# Mutations in a minibinder against a bacterial TIGR04076 family protein

The binder covers a largely helical surface of a bacterial TIGR04076 family protein. Tryptophan and proline side chains form a hydrophobic centre, bordered by accessible backbone groups and a polar rim bearing arginine, serine and aspartate. All structures and binding effects described here are computed, and none is measured.

Target sequence: MPYKIEIEIFEGKGGELRKDNGRIIYPRNFEALGICAWMYRGDGEKSYQVGQKFLYPDDTGKICPWLLSSMDPVIQVLRFGGTLGWQYKGTPYEKIINKNGVTTEYVRCIDPASGIVVKVIRTEE

Starting minibinder, 63 residues: QTMVEFYKQNFDYFVAMGKLLEVKSLYNHFLDFLKDFGDQLTKKEKKQAKKLLRKFKKYIKSQ

Computed backbone of the complex, before any changes:
């Protein structure tokens, strides 16, 4: 059985969408906002908050396809019992590596405009 | 580049890469976009969006 995987939004940029008479104006140029185009739902509420968690694969429909694709190789390694060797000790991205316990990885979204880093968490069973 | 063209380019990319979960996620986001911003699309963009919706449905069904 594959291990359980949680995905946590670890860091990301925020911004503001413009409103006109209470209606969200969908921007054609996202660099002016300094945020990821996928960070917001169609109603203007943020899709992601730092600390927000998703279950893989049950919640993948709620995750930007580019962010999901960015973490896929790491998810598969952890999900099937593997580990990645570099611990990054002394950095904000220092990992926990346990064969039979909590094991973490950090993945930066491939979209350079997003600024999103996720924490991919393999839990015990 | 319009948002509908952006969604089509993403669709073509993830289909070519065989990334079914990503295509499903893209579809959910596209549906939300159309629901909330569809009335801001031009006639041309609405036609393109209908074509893209059919492509999403066909691909996902075939998997």
């Amino acid at each position: 059985m594959p291990y359980k995987i949680e995905i946590e939004i670890f860091e990301g940029k925020g911004g503001e969408l413009r409103k006109d008479n209470g209606r969200i104006i969908y921007p054609r140029n996202f660099e002016a906002l300094g945020i990821c185009a996928w960070m917001y739902r169609g109603d203007g509420e943020k899709s992601y908050q730092v600390g927000q968690k998703f279950l893989y694969p049950d919640d993948t429909g709620k995750i930007c396809p580019w962010l999901l694709s960015s973490m896929d190789p790491v998810i598969q390694v952890l999900r099937f019992g593997g580990t990645l060797g570099w611990q990054y000790k002394g950095t904000p991205y220092e990992k926990i590596i346990n064969k039979n316990g909590v094991t973490t990885e950090y993945v930066r979204c491939i979209d350079p405009a997003s600024g999103i880093v996720v924490k991919v968490i393999r839990t015990e069973e | 580049q319009t948002m509908v063209e952006f969604y089509k380019q993403n669709f073509d990319y993830f289909v070519a890469m065989g990334k079914l979960l990503e295509v499903k996620s893209l579809y959910n986001h596209f549906l939300d976009f159309l629901k909330d911003f569809g009335d801001q699309l031009t006639k041309k963009e609405k036609k393109q969006a209908k074509k893209l919706l059919r492509k999403f449905k066909k691909y996902i069904k075939s998997q």

The binder's first helix lies against target Trp38 and Trp66. Its second helix runs from target Ser69 past Pro65 and Trp38 toward Tyr26 and Arg23. Each variant is made from, and compared with, the best design so far.

## The centre around target Trp38, Pro65 and Trp66

F14Y/E45W scores far below the starting design. Binder Phe14, in the first helix, rests on target Pro65 and Trp66, whereas Glu45, in the third, only grazes target Arg28. The variant cannot be placed reliably. An added hydroxyl may suit the hydrophobic centre poorly, but that change is not isolated.

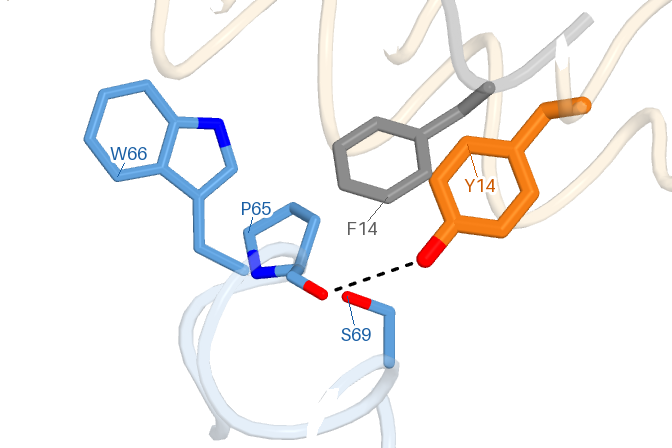
F14Y beside target Pro65, Trp66 and Ser69, with the old side chain gray, the new one orange and target residues blue. Here and below, any dashes link polar atoms that lie close in one sampled model; the text goes by what most predictions agree on, which may be fewer bonds.

Y7M/Y13W/E22L/H29W is predicted to weaken binding greatly. Originally, binder Tyr7 and His29 touch target Trp38, binder Tyr13 touches target Trp66, and binder Glu22 hydrogen-bonds to the backbone of target Ser69. No dependable complex emerges, possibly because the new tryptophans crowd the interface or because leucine cannot make that bond.

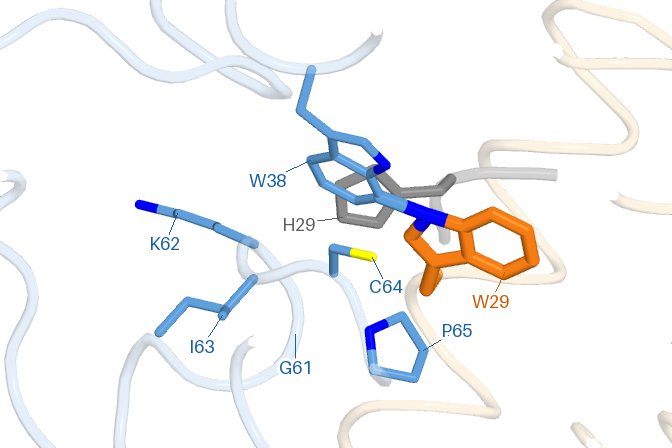
H29W near target Trp38 and Gly61 through Pro65.

H29F/D32N, in the second helix, ranks better than the starting design and is carried forward. Binder His29 packs only against target Trp38, while Phe29 also reaches target Lys62, Ile63 and Cys64. Neither aspartate nor asparagine at position 32 makes a steady contact here, so the larger, nonpolar ring is the likelier contributor, although the mutations are not separated.

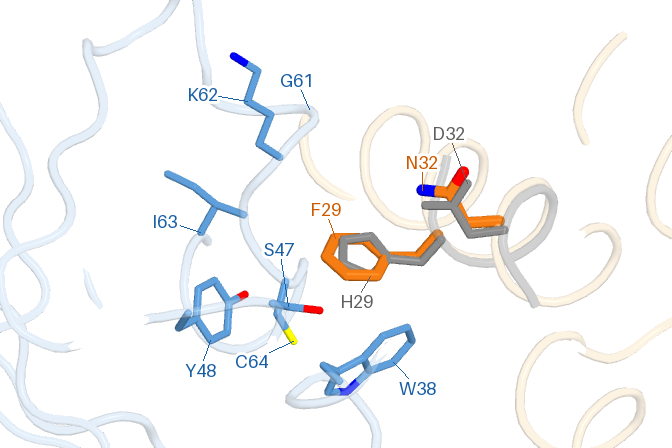
H29F/D32N with target residues including Trp38, Lys62, Ile63 and Cys64.

M3E/N10Q/E22Q/L26V is predicted to boost binding greatly and becomes the best design so far. In the first helix, Glu3 gives up methionine's contact with target Tyr26, while the longer Gln10 keeps the hydrogen bond to target Trp66 and adds packing against Trp38. In the second helix, Val26 preserves leucine's contacts with target Trp38 and Pro65.

Binder Gln22 still lies against target Pro65 and Leu68 and now hydrogen-bonds to Ser69 and Asp72. A neutral amide can donate a hydrogen bond to an aspartate that glutamate would repel, which may explain part of the gain. Binder Asn28 and Phe29 also gain packing against target Gly61 and Pro65, respectively. No single mutation can be credited.

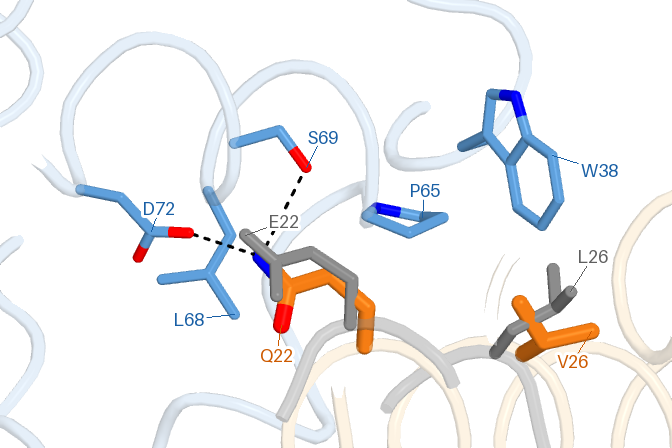
E22Q/L26V with target Trp38, Pro65, Leu68, Ser69 and Asp72.

## The target segment from Gly61 to Asp72

Q22L/F29P/F37D/Q40E is far inferior by the score to this new best design. All these second-helix positions previously contact the target: Gln22 through its hydrogen bonds, Phe29 across the centre, Phe37 at target Tyr26 and Gln40 at target Arg23. The variant has no trustworthy placement. Proline removes the aromatic ring and may also disrupt the helix.

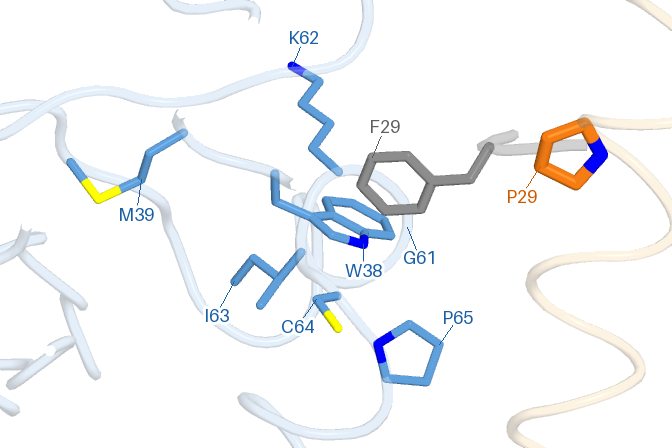
F29P near target Trp38, Met39 and Gly61 through Pro65.

Y13F/S25L ranks far worse, and its binding mode is unresolved. Phenylalanine removes the hydroxyl from binder Tyr13, which lies on target Trp66. In the second helix, Ser25 hydrogen-bonds to the backbone of target Ile63 and touches Pro65. Leucine cannot form this bond and may be too bulky for so close an approach.

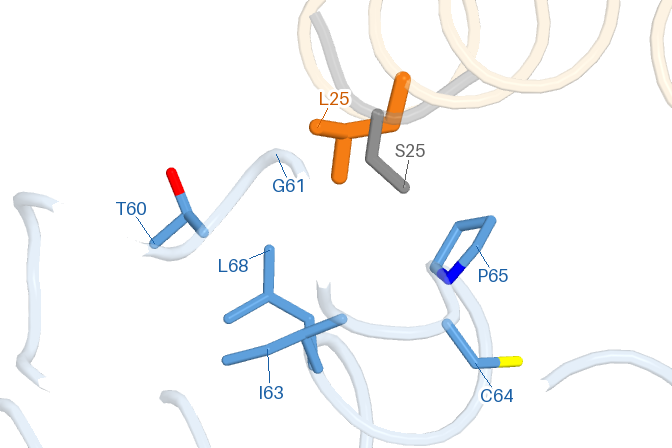
S25L with target residues including Gly61, Ile63 and Pro65.

With F14Y/K19N, binding is predicted to diminish sharply. Binder Lys19, in a loop, has only a marginal contact with target Asp72 beforehand, and no reliable complex shows the new contacts. Both variants carrying F14Y fare badly, suggesting, without proving, that target Pro65 and Trp66 favor a ring with no hydroxyl here.

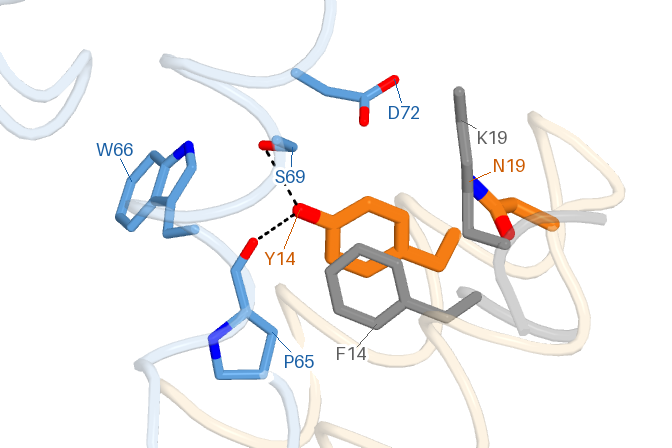
F14Y/K19N with target Pro65, Trp66, Ser69 and Asp72.

F14T/Q22L/K35Y/Q40H scores far below the best design so far. It removes the binder's Phe14 ring and Gln22 amide and alters the contact with target Arg23, leaving the pose uncertain. Replacing binder Lys35, in the second helix, could ease repulsion from target Arg41, but any such benefit is outweighed.

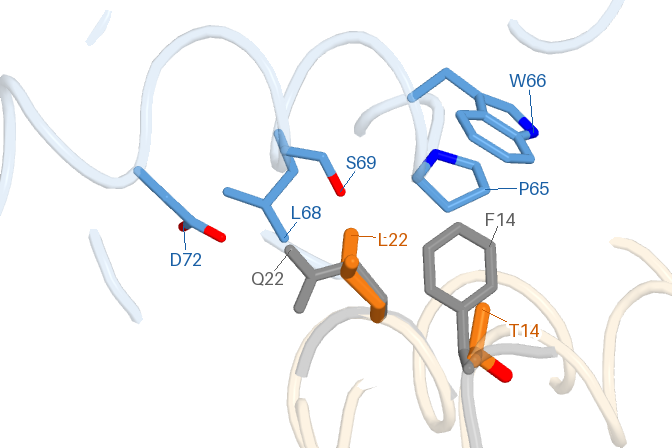
Q22L/F14T laid onto the earlier design's pose, with target Pro65, Trp66, Leu68, Ser69 and Asp72.

S25T/N28D is predicted to weaken binding substantially. Binder Thr25 still touches target Pro65 but loses the backbone hydrogen bond to Ile63. Binder Asp28 loses asparagine's bond to the backbone of target Gly61 and makes no steady contact. The binder shifts, so that its Gln10 loses the bond to target Trp66 and its Leu21 leaves target Tyr56, and new packing elsewhere does not compensate. Threonine's extra methyl and aspartate's lack of a hydrogen-bond donor may both spoil the fit to the target backbone.

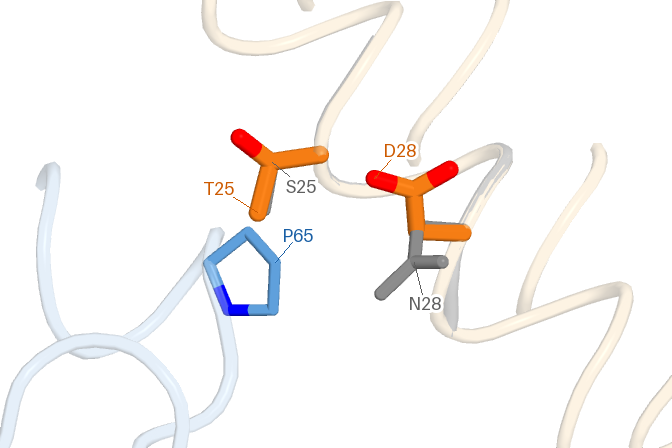
S25T/N28D beside target Pro65, with the old binder laid onto the new pose.

F6W/Y13R/K19A/F29Y ranks much worse and yields no credible pose. Besides shortening the loop lysine, it changes the binder rings that cover target Trp38 (Phe6 and Phe29) and target Trp66 (Tyr13). Extra bulk or polarity at this hydrophobic centre is a plausible cause.

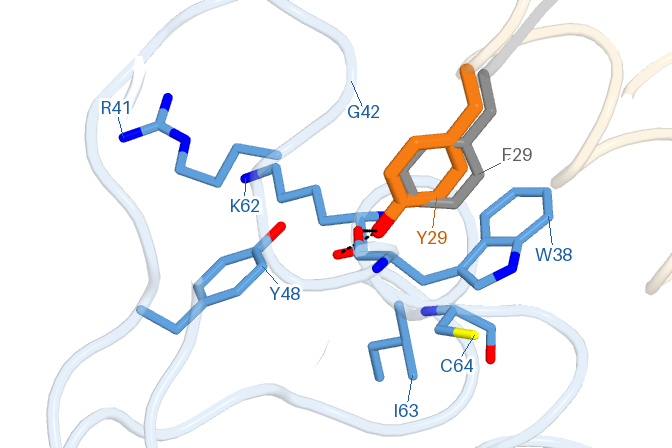
F29Y with target residues including Trp38, Arg41 and Lys62 through Cys64.

## The rim at target Arg23, Tyr26 and Arg41

For N28S/D36A/D39R/Q40M, all in the second helix, the prediction is much weaker binding. Beforehand, binder Asn28 bonds to target Gly61, and binder Asp36 and Asp39 form salt bridges with target Arg41 and Arg23, respectively, with binder Gln40 also touching the latter. The new contacts cannot be assigned, but removing both acids and adding an arginine probably suits this positive rim poorly.

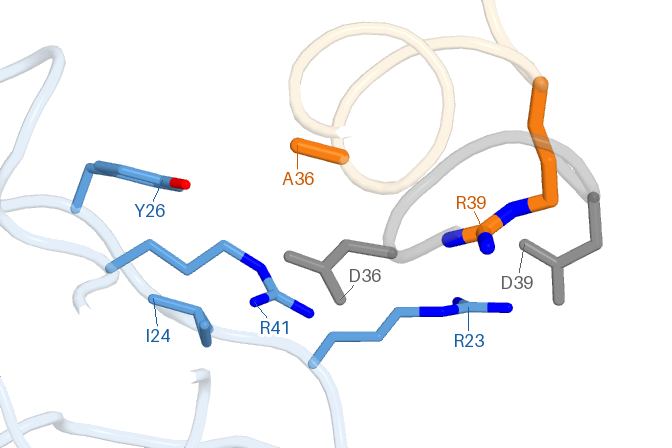
D36A/D39R laid onto the earlier design's pose, with target Arg23, Ile24, Tyr26 and Arg41.

By the score, F29M/D36Y is far inferior. Binder Met29 retains target Trp38, Cys64 and Pro65 but loses Met39, Lys62 and Ile63, suggesting that a flexible chain fills this site less well than a flat ring. Binder Tyr36 trades the salt bridge with target Arg41 for a glancing contact with Ile24. Either loss could contribute.

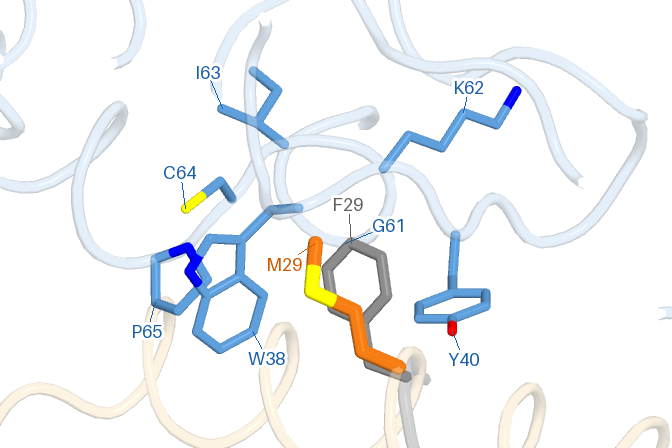
F29M near target Trp38, Tyr40 and Gly61 through Pro65.

N32W/D36M is predicted to diminish binding greatly. Binder Trp32 lies against target Arg41, as Asn32 does in the best design so far. Binder Met36 loses both the packing and the salt bridge with that arginine and merely brushes target Asp43. The missing charge pair is the likelier explanation.

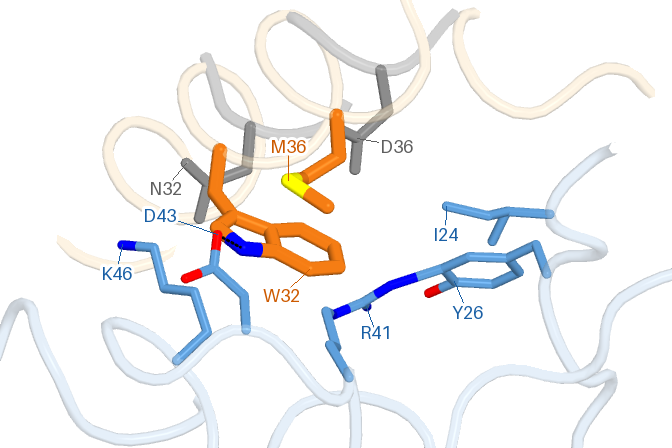
N32W/D36M with target Ile24, Tyr26, Arg41, Asp43 and Lys46.

F37N/D39N scores about level with the best design so far and is not adopted. Phenylalanine's packing against target Tyr26 gives way to faint contacts with Arg23 and Tyr26, and binder Asn39 loses the salt bridge to target Arg23. This end of the second helix therefore appears to contribute little.

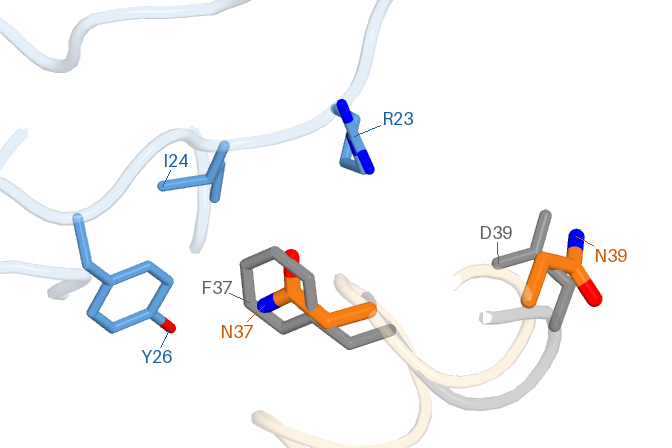
F37N/D39N with target Arg23, Ile24 and Tyr26.

## The surface facing binder positions 22 to 29

Y7F/F14A/Q22M/V26L ranks far worse, with no dependable placement. The changes at binder positions 7 and 26, both facing target Trp38, are conservative, and leucine is the starting residue at 26. Losing the Phe14 ring over target Pro65 and Trp66, or the hydrogen bonds of binder Gln22, seems more likely to matter.

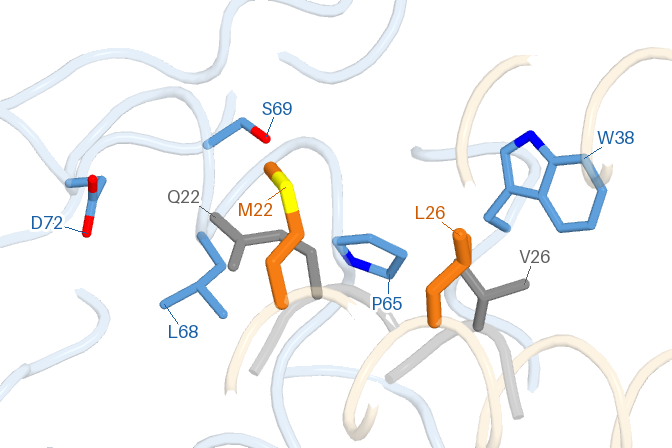
Q22M/V26L with target Trp38, Pro65, Leu68, Ser69 and Asp72.

F6Y/Q22M/V26L/F29H is predicted to weaken binding severely. It adds a hydroxyl near target Trp38, removes the amide facing target Asp72, and restores the binder's original Leu26 and His29. The pose is uncertain, but histidine's narrower contact in the starting design is consistent with a loss.

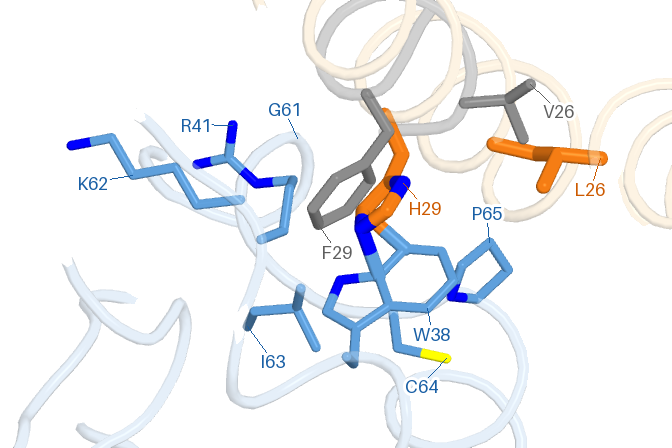
F29H/V26L near target Trp38, Arg41 and Gly61 through Pro65.

Y7L/F29N/F37Y/Q40R scores far below the best design so far and cannot be positioned reliably. It takes the binder's Tyr7 and Phe29 rings away from target Trp38, adds a hydroxyl near target Tyr26 and introduces positive charge near target Arg23. Reduced packing and charge repulsion may both play a part.

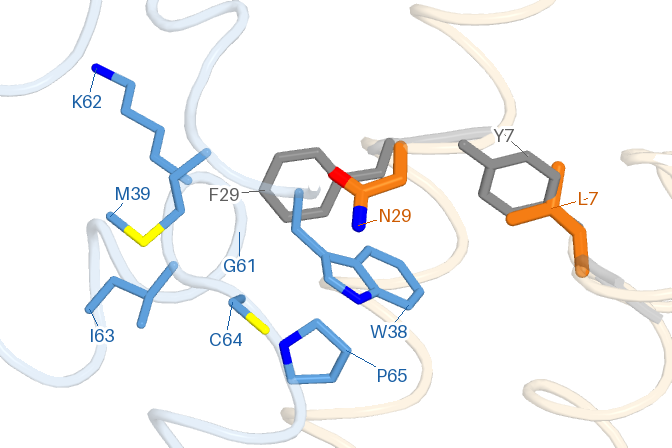
F29N/Y7L laid onto the earlier design's pose, with target Trp38, Met39 and Gly61 through Pro65.

Q22S/D36Y is greatly inferior by the score, and its contacts are undetermined. Serine is probably too short to reproduce glutamine's bonds to target Ser69 and Asp72, and tyrosine lacks the charge to pair with target Arg41.

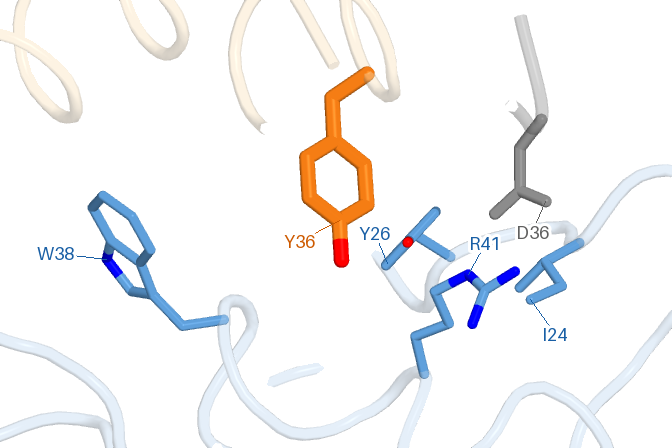
D36Y laid onto the earlier design's pose, with target Ile24, Tyr26, Trp38 and Arg41.

## The interface as a whole

The best design overall carries M3E/N10Q/E22Q/L26V/H29F/D32N. It ranks far better than the starting design, and its interface is predicted with confidence.

Final sequence: QTEVEFYKQQFDYFVAMGKLLQVKSVYNFFLNFLKDFGDQLTKKEKKQAKKLLRKFKKYIKSQ

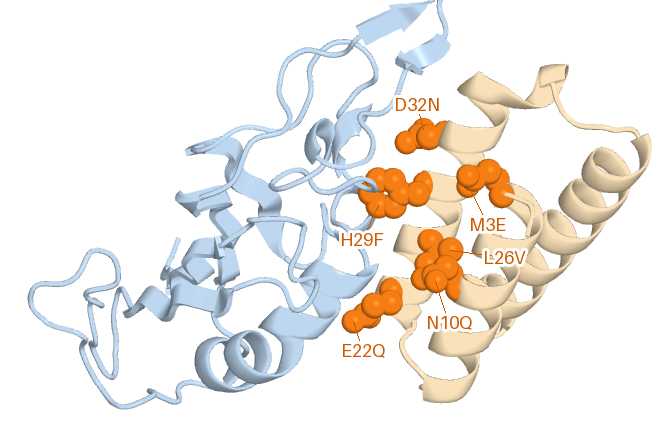
The whole final complex, with the target pale blue, the binder pale orange and side chains that differ from the start as orange spheres.

The predictions favor a binder that covers target Trp38, Pro65 and Trp66 with hydrophobic side chains: phenylalanine at binder positions 14 and 29, supported by Phe6, Tyr7, Tyr13 and Val26. Around this centre they favor precisely sized neutral groups, with glutamine at 10 for target Trp66, glutamine at 22 for target Ser69 and Asp72, and serine at 25 and asparagine at 28 for the target backbone. At the rim, they favor aspartate at 36 opposite target Arg41, while binder positions 37 and 39 appear more tolerant.

Because every variant combines mutations, these preferences remain inferences. The predictions argue against removing or hydroxylating the rings at 14 and 29, placing a nonpolar or short residue at 22, enlarging Ser25, replacing the amide at 28, and removing the negative charge at 36.